Q: What is the target, and what are the starting sequences?

Target, an RNA-binding protein from Gemmatimonadota, possibly one domain of it: MPNGPDSPERLADLLTQFLKRSGIDARVKQAAVLEQWGALVGPQIAAVTRPLSITEDGTLFVAVRSHTWMSELTMMERELLASINRITGDKPIHRLRWTLMR

Starting antibody Fv, heavy-chain then light-chain, each numbered sequentially: VH: EVQLVESGGALVQPGRSLRLSCAASGFTSDDDAMHWVRQAPGKGLEWVSGIIFNSTPNGYADSVKGRFTISRDNAKNSLYLQVNSLRAEDTALYYCVKKVPRPDDSSHDDPVHMYWGQGTLVTVSS VL: DIVMTQFPLSLPVTPGEPASISCRSSQSLVLSDGVAYLDWYLQKPGQSPQLLIYLASNRASGVPDRFSGSGSGTDFTLKISRVEAEDVGVYYCMQTYRGRTFGQGTRLEIK

A model of the two together, with the target as the first chain:
Amino acid sequence: MPNGPDSPERLADLLTQFLKRSGIDARVKQAAVLEQWGALVGPQIAAVTRPLSITEDGTLFVAVRSHTWMSELTMMERELLASINRITGDKPIHRLRWTLMR
Amino acid sequence: EVQLVESGGALVQPGRSLRLSCAASGFTSDDDAMHWVRQAPGKGLEWVSGIIFNSTPNGYADSVKGRFTISRDNAKNSLYLQVNSLRAEDTALYYCVKKVPRPDDSSHDDPVHMYWGQGTLVTVSS
Amino acid sequence: DIVMTQFPLSLPVTPGEPASISCRSSQSLVLSDGVAYLDWYLQKPGQSPQLLIYLASNRASGVPDRFSGSGSGTDFTLKISRVEAEDVGVYYCMQTYRGRTFGQGTRLEIK
Repeated sequence: MPNGPDSPERLADLLTQFLKRSGIDARVKQAAVLEQWGALVGPQIAAVTRPLSITEDGTLFVAVRSHTWMSELTMMERELLASINRITGDKPIHRLRWTLMR
Repeated sequence: EVQLVESGGALVQPGRSLRLSCAASGFTSDDDAMHWVRQAPGKGLEWVSGIIFNSTPNGYADSVKGRFTISRDNAKNSLYLQVNSLRAEDTALYYCVKKVPRPDDSSHDDPVHMYWGQGTLVTVSS
Repeated sequence: DIVMTQFPLSLPVTPGEPASISCRSSQSLVLSDGVAYLDWYLQKPGQSPQLLIYLASNRASGVPDRFSGSGSGTDFTLKISRVEAEDVGVYYCMQTYRGRTFGQGTRLEIK
């Protein structure tokens, strides 16, 4: 710690900043992927998909309207990840996991 | 009547570029995927690239990534493949493929429809 | 990098008898939905390829019911219950799990 004597207020500030940078900022960036889905994948792909959630280990779950649409999307998973990661900063999405829409 | 007609294949020297085209007709929906698949003479099939709707991002085989660009113009019902920095191993008959995925996985099952053109030949010789 | 391997590479058959072609992938083709992402294609002599089976077991439009696909995980089979003369050609499997990779092909011939 580069600060002076260990006061409770200084420790609380450092803990708050640490939690914010390591956890809350990652969740904000993850939520932006879900909110900006159409801009990241384009309106037509967005019409046949729905992003569901992102795990802490960087797995994005995406619902798809049909198995046959799912098989088309798997051909470009690498490129989809690259597009999605334009906004994720230091904590990228590493993989997609596909599921069927209800 | 559904048709896919490829064009633009030619005999070219290594390092040159071509633009392959595929004209689609007789289709009632643009909600589909289109692909390029190639077949070297006397060899098997190799997927090259695919595009869903007219969206980015697009799919590419590792062997062509960075050199080939897929695009389509739905107003002209056309698919394109810009093939740059051609190499001898790119010599092949290039097929245009259209796949109409099912809209939903409901209990009302329509079969998947897939259409192939006749191919356009690209020959790259030193 | 998913490798697709077909067996046999050449398959002579007598008309009216069954035929079986195997396809093996280097890793599982089953996604979280429990469905295997494998297609089968036929290329008849002098023609463009045509889709026979998608998602391991579903027949494409216009494909006769004598063609069936089965398998899961890494091992898949295409069966023809009674081979007809029009069935000659080269059969390819292709994975659609990650990218797209064809097998090397199986040439079916009438003996």

A: The antibody's site on the target is mostly helical. Trp69, Met70, Met75 and Met76 give it a greasy face, Glu72 puts a negative charge in the middle, and His67 and Trp98 lie towards the light-chain. Arg65, Arg78 and Glu79 add charge. In the starting model, heavy-chain Lys99 and light-chain Arg100 both form salt bridges with target Glu72. Nothing here was measured in a laboratory: the structures are computed, and each effect is judged by a structure prediction model's score for the interface.

Q: Take the starting design as the template. What does the mutant with heavy-chain G50P (CDR-H2) and R102D (CDR-H3) do?

A: Predicted affinity decreases sharply, so the template stays. Gly50 has no steady target contact, and Arg102 only grazes target Ser66 and Thr68. The mutant's modelled pose is too uncertain to show new contacts. Proline is stiffer than glycine and aspartate reverses arginine's charge, so either substitution might be responsible.

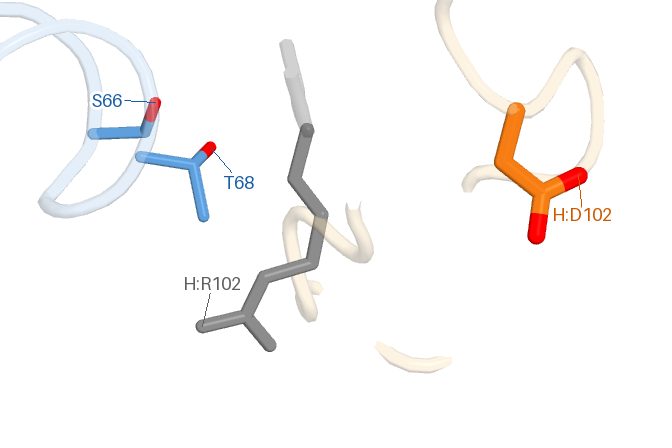
Heavy-chain R102D near target Ser66 and Thr68, with the old side chain gray, the new one orange and the target blue, laid onto the earlier pose. In every panel, a dashed line is a polar contact in that particular model; the discussion ignores those that don't recur across predictions.

Q: And heavy-chain F53L, in CDR-H2?

A: Predicted affinity decreases, and the substitution is dropped. Phe53 lies against target Gln44, Val48 and Trp69. Leucine is also greasy but has no aromatic ring, which may be what this spot misses. The mutant's pose is not reliable enough to show where Leu53 goes.

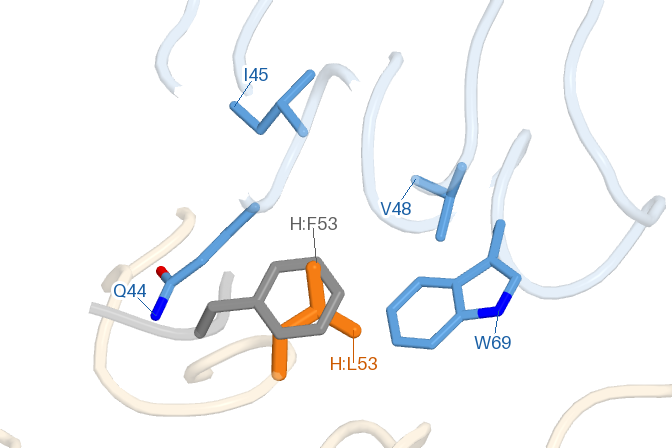
Heavy-chain F53L beside target Gln44, Ile45, Val48 and Trp69.

Q: What if heavy-chain G50S is paired with P103E, in CDR-H3?

A: Again predicted affinity decreases sharply; the template is unchanged. Gly50 makes no steady contact and Pro103 only skims target Arg65. With no dependable pose for the mutant, the contacts explain neither the drop nor which substitution causes it.

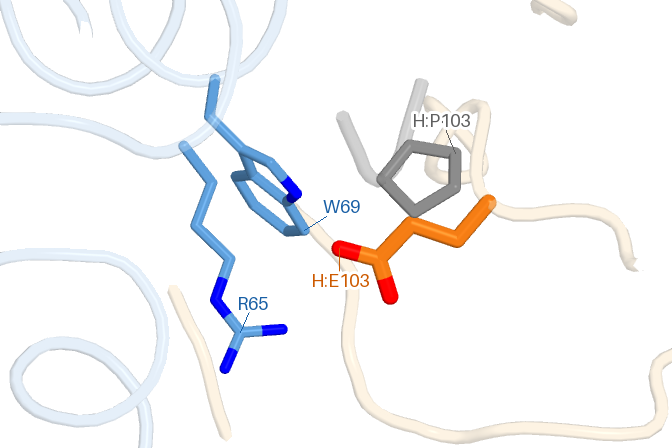
Heavy-chain P103E near target Arg65 and Trp69, laid onto the earlier pose.

Q: Next, heavy-chain R102Y together with light-chain Y37E, in CDR-L1?

A: This mutant's predicted affinity decreases sharply too, and neither substitution is kept. Light-chain Tyr37 rests on target Met70 and Ser71, while heavy-chain Arg102 has only light contact with Ser66 and Thr68. The mutant is not placed with confidence, so the loss cannot be assigned to either position.

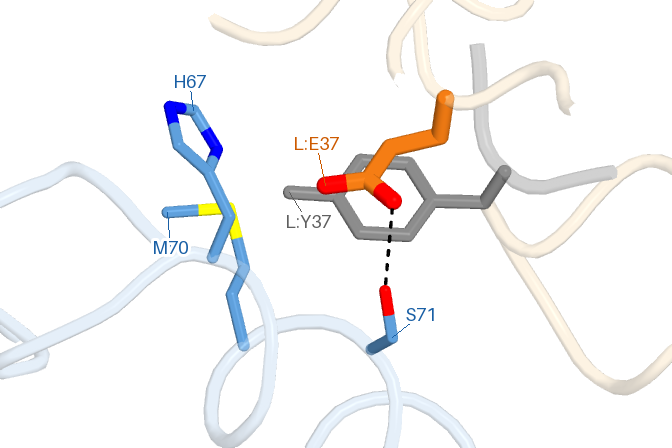
Light-chain Y37E near target His67, Met70 and Ser71.

Q: Heavy-chain R102N, on its own?

A: Predicted affinity stays about level, so the template is retained. Arginine's slight contact with target Ser66 and Thr68 gives way to no steady contact for Asn102. The arginine side chain probably contributes little here.

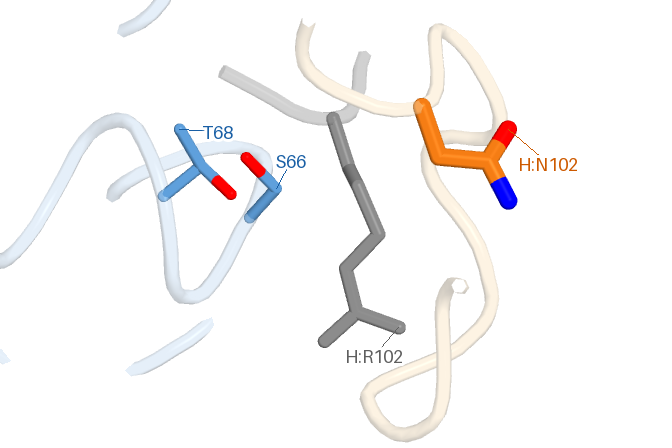
Heavy-chain R102N near target Ser66 and Thr68.

Q: Now heavy-chain D32M, in CDR-H1, with D104N, in CDR-H3?

A: There is no real change in predicted affinity, and the template stands. Asp32 just reaches target Trp69, whereas Met32 lies against Thr68, Trp69 and Glu72. Meanwhile heavy-chain Lys99 loses its hydrogen bond to target Ser71, and Pro101 loses its packing on Thr68 and Trp69. Those losses may cancel the greasy gain. Residue 104 has no steady contact before or after.

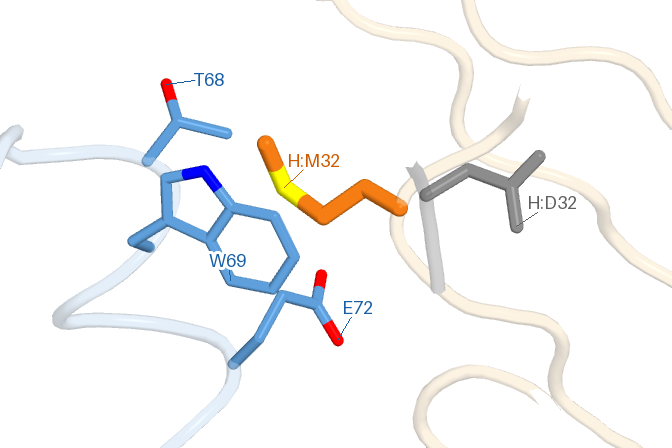
Heavy-chain D32M near target Thr68, Trp69 and Glu72.

Q: Heavy-chain N58A, in CDR-H2?

A: Predicted affinity increases, and N58A joins the template. Asn58 makes slight contact with target Met76; Ala58 does the same and also reaches Glu79. A small nonpolar side chain may suit Met76 better than a polar one, though such modest contacts do not fully explain the gain.

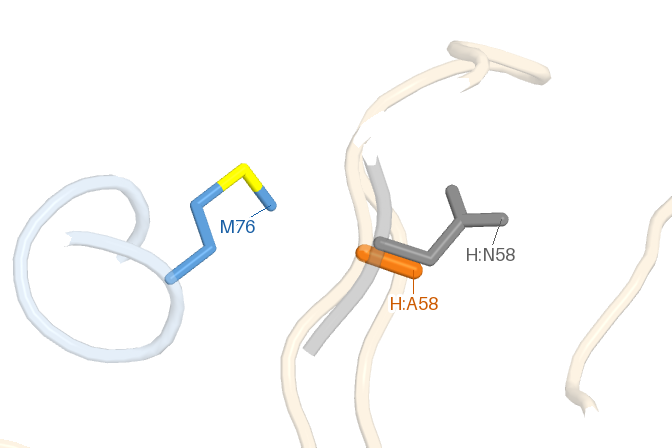
Heavy-chain N58A beside target Met76.

Q: On that template, heavy-chain D31E and A33M, both in CDR-H1?

A: Predicted affinity is essentially unchanged; neither is adopted. Asp31 only grazes target Trp69, while Glu31 packs there and forms a salt bridge with Arg65. Ala33 touches Glu72, and Met33 adds Thr68 and Trp69. Against this, heavy-chain Ile52 loses target Leu73 and Met75, and Phe53 loses Val48, which may offset the gains.

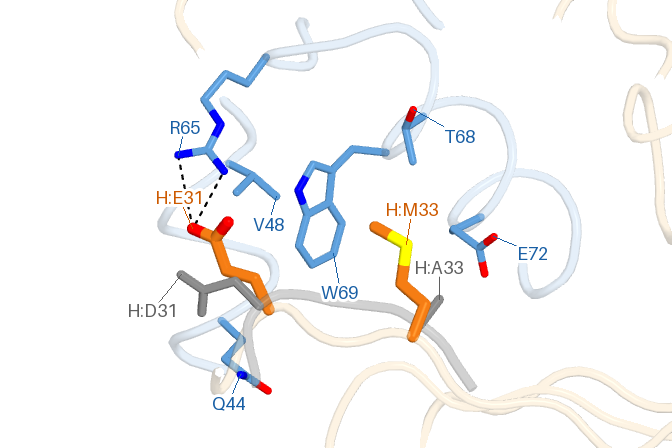
Heavy-chain D31E and A33M near target Gln44, Val48, Arg65, Thr68, Trp69 and Glu72.

Q: Heavy-chain F53Y with light-chain L55Y, in CDR-L2?

A: Predicted affinity decreases, and the template is kept. Heavy-chain Tyr53 holds on to target Gln44 but loses Val48 and Trp69. Light-chain Tyr55 still packs on His67 and gains hydrogen bonds to the backbone of His67 and Thr68. Tyrosine's polar hydroxyl may fit poorly at heavy-chain 53, but the pairing leaves that unproven.

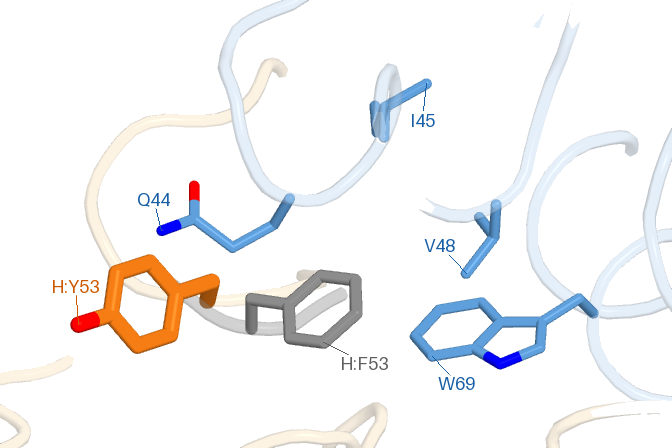
Heavy-chain F53Y near target Gln44, Ile45, Val48 and Trp69.

Q: Heavy-chain P101A, in CDR-H3?

A: With this single substitution, predicted affinity decreases, so it is set aside. Pro101 covers target Thr68 and Trp69; Ala101 keeps only Thr68. The smaller side chain probably offers Trp69 too little nonpolar surface.

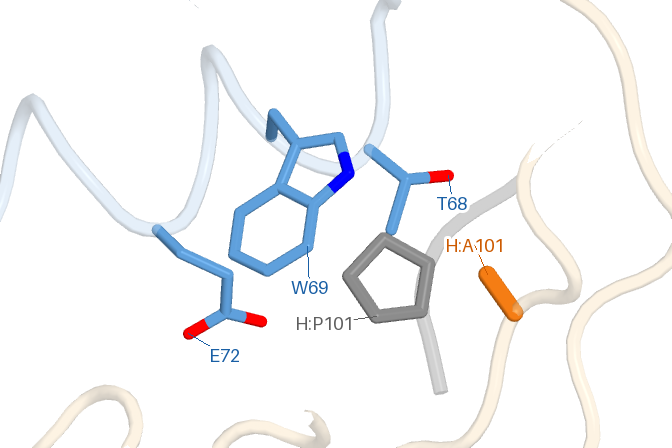
Heavy-chain P101A near target Thr68, Trp69 and Glu72.

Q: Heavy-chain I51W, in CDR-H2, plus light-chain G99N, in CDR-L3?

A: Predicted affinity decreases, leaving the template as it was. Heavy-chain Ile51 skims target Met75 and Met76, and Trp51 reaches only Met75. Light-chain Gly99 shares a backbone-to-backbone hydrogen bond with target Thr74, which Asn99 lacks. That lost bond may matter, but the two substitutions are not separated.

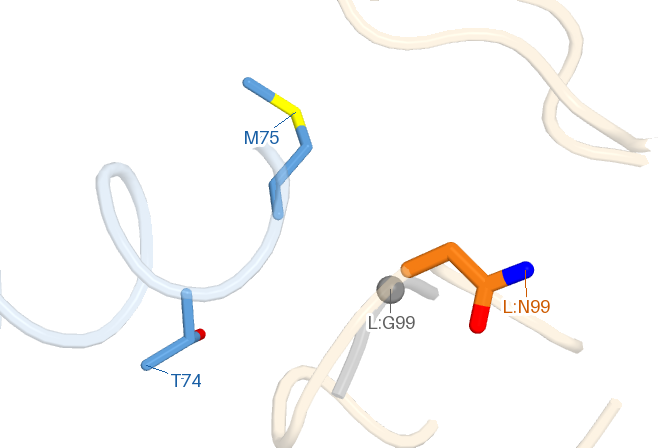
Light-chain G99N near target Thr74 and Met75.

Q: Heavy-chain P103E with D104Q, neighbours in CDR-H3?

A: Predicted affinity holds about where it was, and neither is carried forward. Glu103 forms a salt bridge with target Arg65, where Pro103 made only light contact. Gln104, however, gives up the negative charge that Asp104 held near the same arginine, so the two changes may balance.

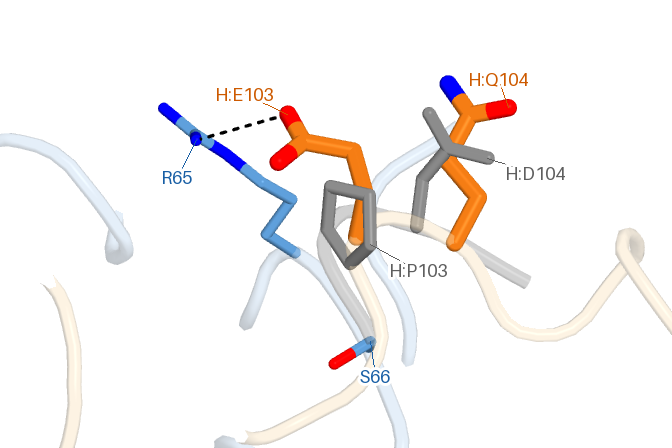
Heavy-chain P103E and D104Q near target Arg65 and Ser66.

Q: Light-chain Y37D together with L55R?

A: Little happens to predicted affinity, and the template remains. Tyr37 hydrogen-bonds to target His67 and packs on Met70 and Ser71; Asp37 keeps only a faint contact with Ser71. Arg55 still rests on His67, as Leu55 did. Heavy-chain His108 gains hydrogen bonds at target Arg65 and His67, which may compensate for the lost ring.

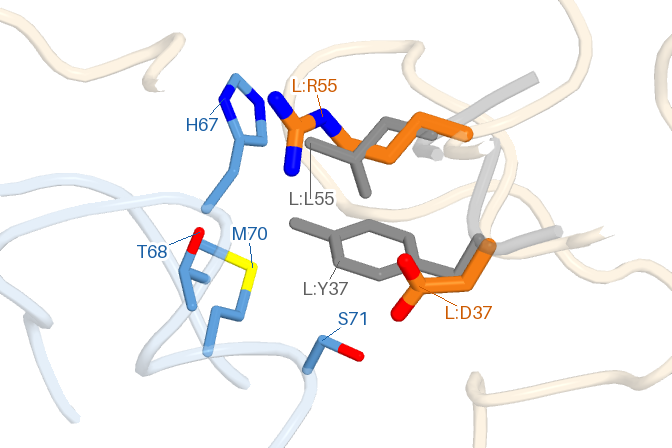
Light-chain Y37D and L55R near target His67, Thr68, Met70 and Ser71.

Q: Heavy-chain A33V, in CDR-H1, with light-chain L31Y, in CDR-L1?

A: Predicted affinity increases, and both enter the template. Heavy-chain Val33 keeps target Glu72 and adds Trp69. Light-chain Tyr31 still packs on Trp98, as Leu31 did, and now hydrogen-bonds to its backbone. Tyrosine can offer both a ring and a polar group, which plausibly helps, but the shares of the two substitutions are unknown.

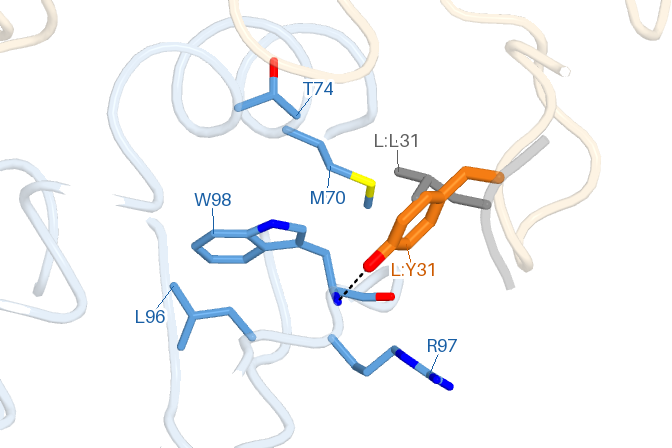
Light-chain L31Y near target Met70, Thr74, Leu96, Arg97 and Trp98.

Q: Heavy-chain H108D, in CDR-H3, with light-chain Y37F?

A: Predicted affinity increases, so the template takes both. Light-chain Phe37 keeps target Met70 and Ser71 and adds Thr74; losing the hydroxyl may suit this largely greasy spot. Heavy-chain residue 108 has no steady contact before or after, so its part is unclear.

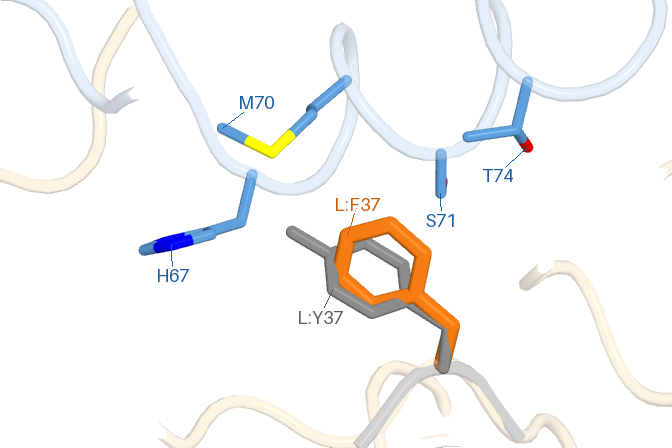
Light-chain Y37F near target His67, Met70, Ser71 and Thr74.

Q: Heavy-chain P57F, in CDR-H2, with light-chain V35T, in CDR-L1?

A: Predicted affinity decreases, and both are left out. Pro57 touches target Glu79 and Leu80; Phe57 spreads further, over Val41, Ile45, Met76 and Ser83 as well. Light-chain Thr35 even adds a hydrogen bond to His67. Yet heavy-chain Asp62 and Lys65 lose salt bridges with target Arg78 and Glu79, a likely cost that extra packing does not repay.

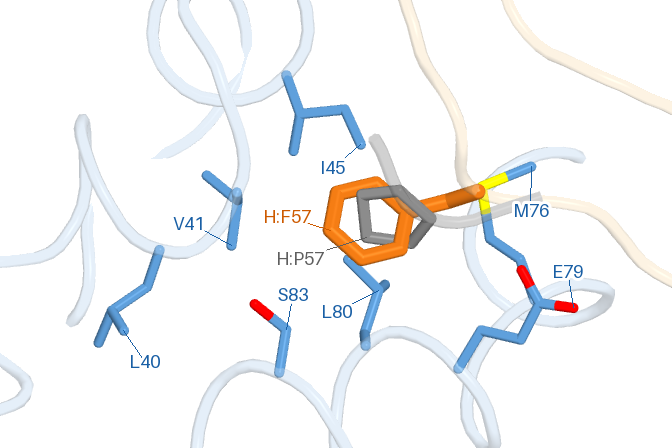
Heavy-chain P57F near target Leu40, Val41, Ile45, Met76, Glu79, Leu80 and Ser83.

Q: Which design is best overall?

A: It is the template carrying heavy-chain A33V, N58A and H108D with light-chain L31Y and Y37F. Its predicted affinity is far higher than the starting design's.

Best design, heavy-chain then light-chain: VH: EVQLVESGGALVQPGRSLRLSCAASGFTSDDDVMHWVRQAPGKGLEWVSGIIFNSTPAGYADSVKGRFTISRDNAKNSLYLQVNSLRAEDTALYYCVKKVPRPDDSSDDDPVHMYWGQGTLVTVSS VL: DIVMTQFPLSLPVTPGEPASISCRSSQSLVYSDGVAFLDWYLQKPGQSPQLLIYLASNRASGVPDRFSGSGSGTDFTLKISRVEAEDVGVYYCMQTYRGRTFGQGTRLEIK

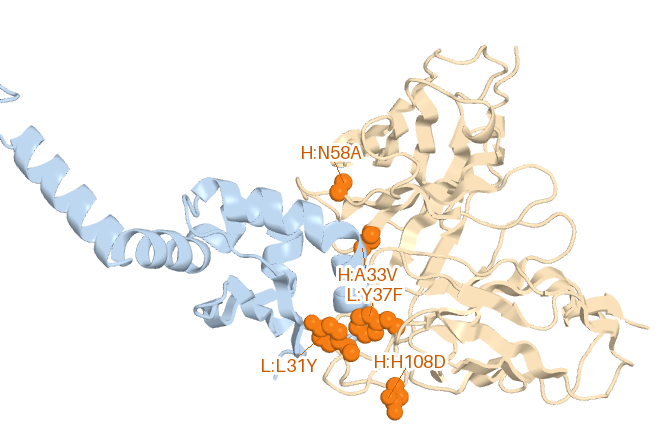
The whole complex, target pale blue and antibody pale orange, with side chains that differ from the start as orange spheres.

Q: So what does this target want from a binder?

A: The predictions favor nonpolar side chains over the greasy face. Heavy-chain Phe53 and Pro101 look important: leucine at 53 and alanine at 101 each lower predicted affinity alone, and tyrosine at 53 does no better in a pair. Valine at heavy-chain 33 and small alanine at 58 fit the improved designs, though only N58A was tested alone.

On the light-chain, an aromatic residue at 31 suits Trp98, and phenylalanine at 37 suits Met70; both gains came in pairs, and aspartate at 37 was tolerated alongside L55R. Positive charge facing Glu72, from heavy-chain Lys99 and light-chain Arg100, runs through the best model but was never varied.

What to avoid is less certain. Both mutants altering heavy-chain Gly50 fell sharply, each with a partner substitution, so keeping glycine is the cautious choice. Light-chain Gly99 deserves similar care. Finally, new contacts alone are a poor guide: several mutants gained them while losing others, and predicted affinity did not rise.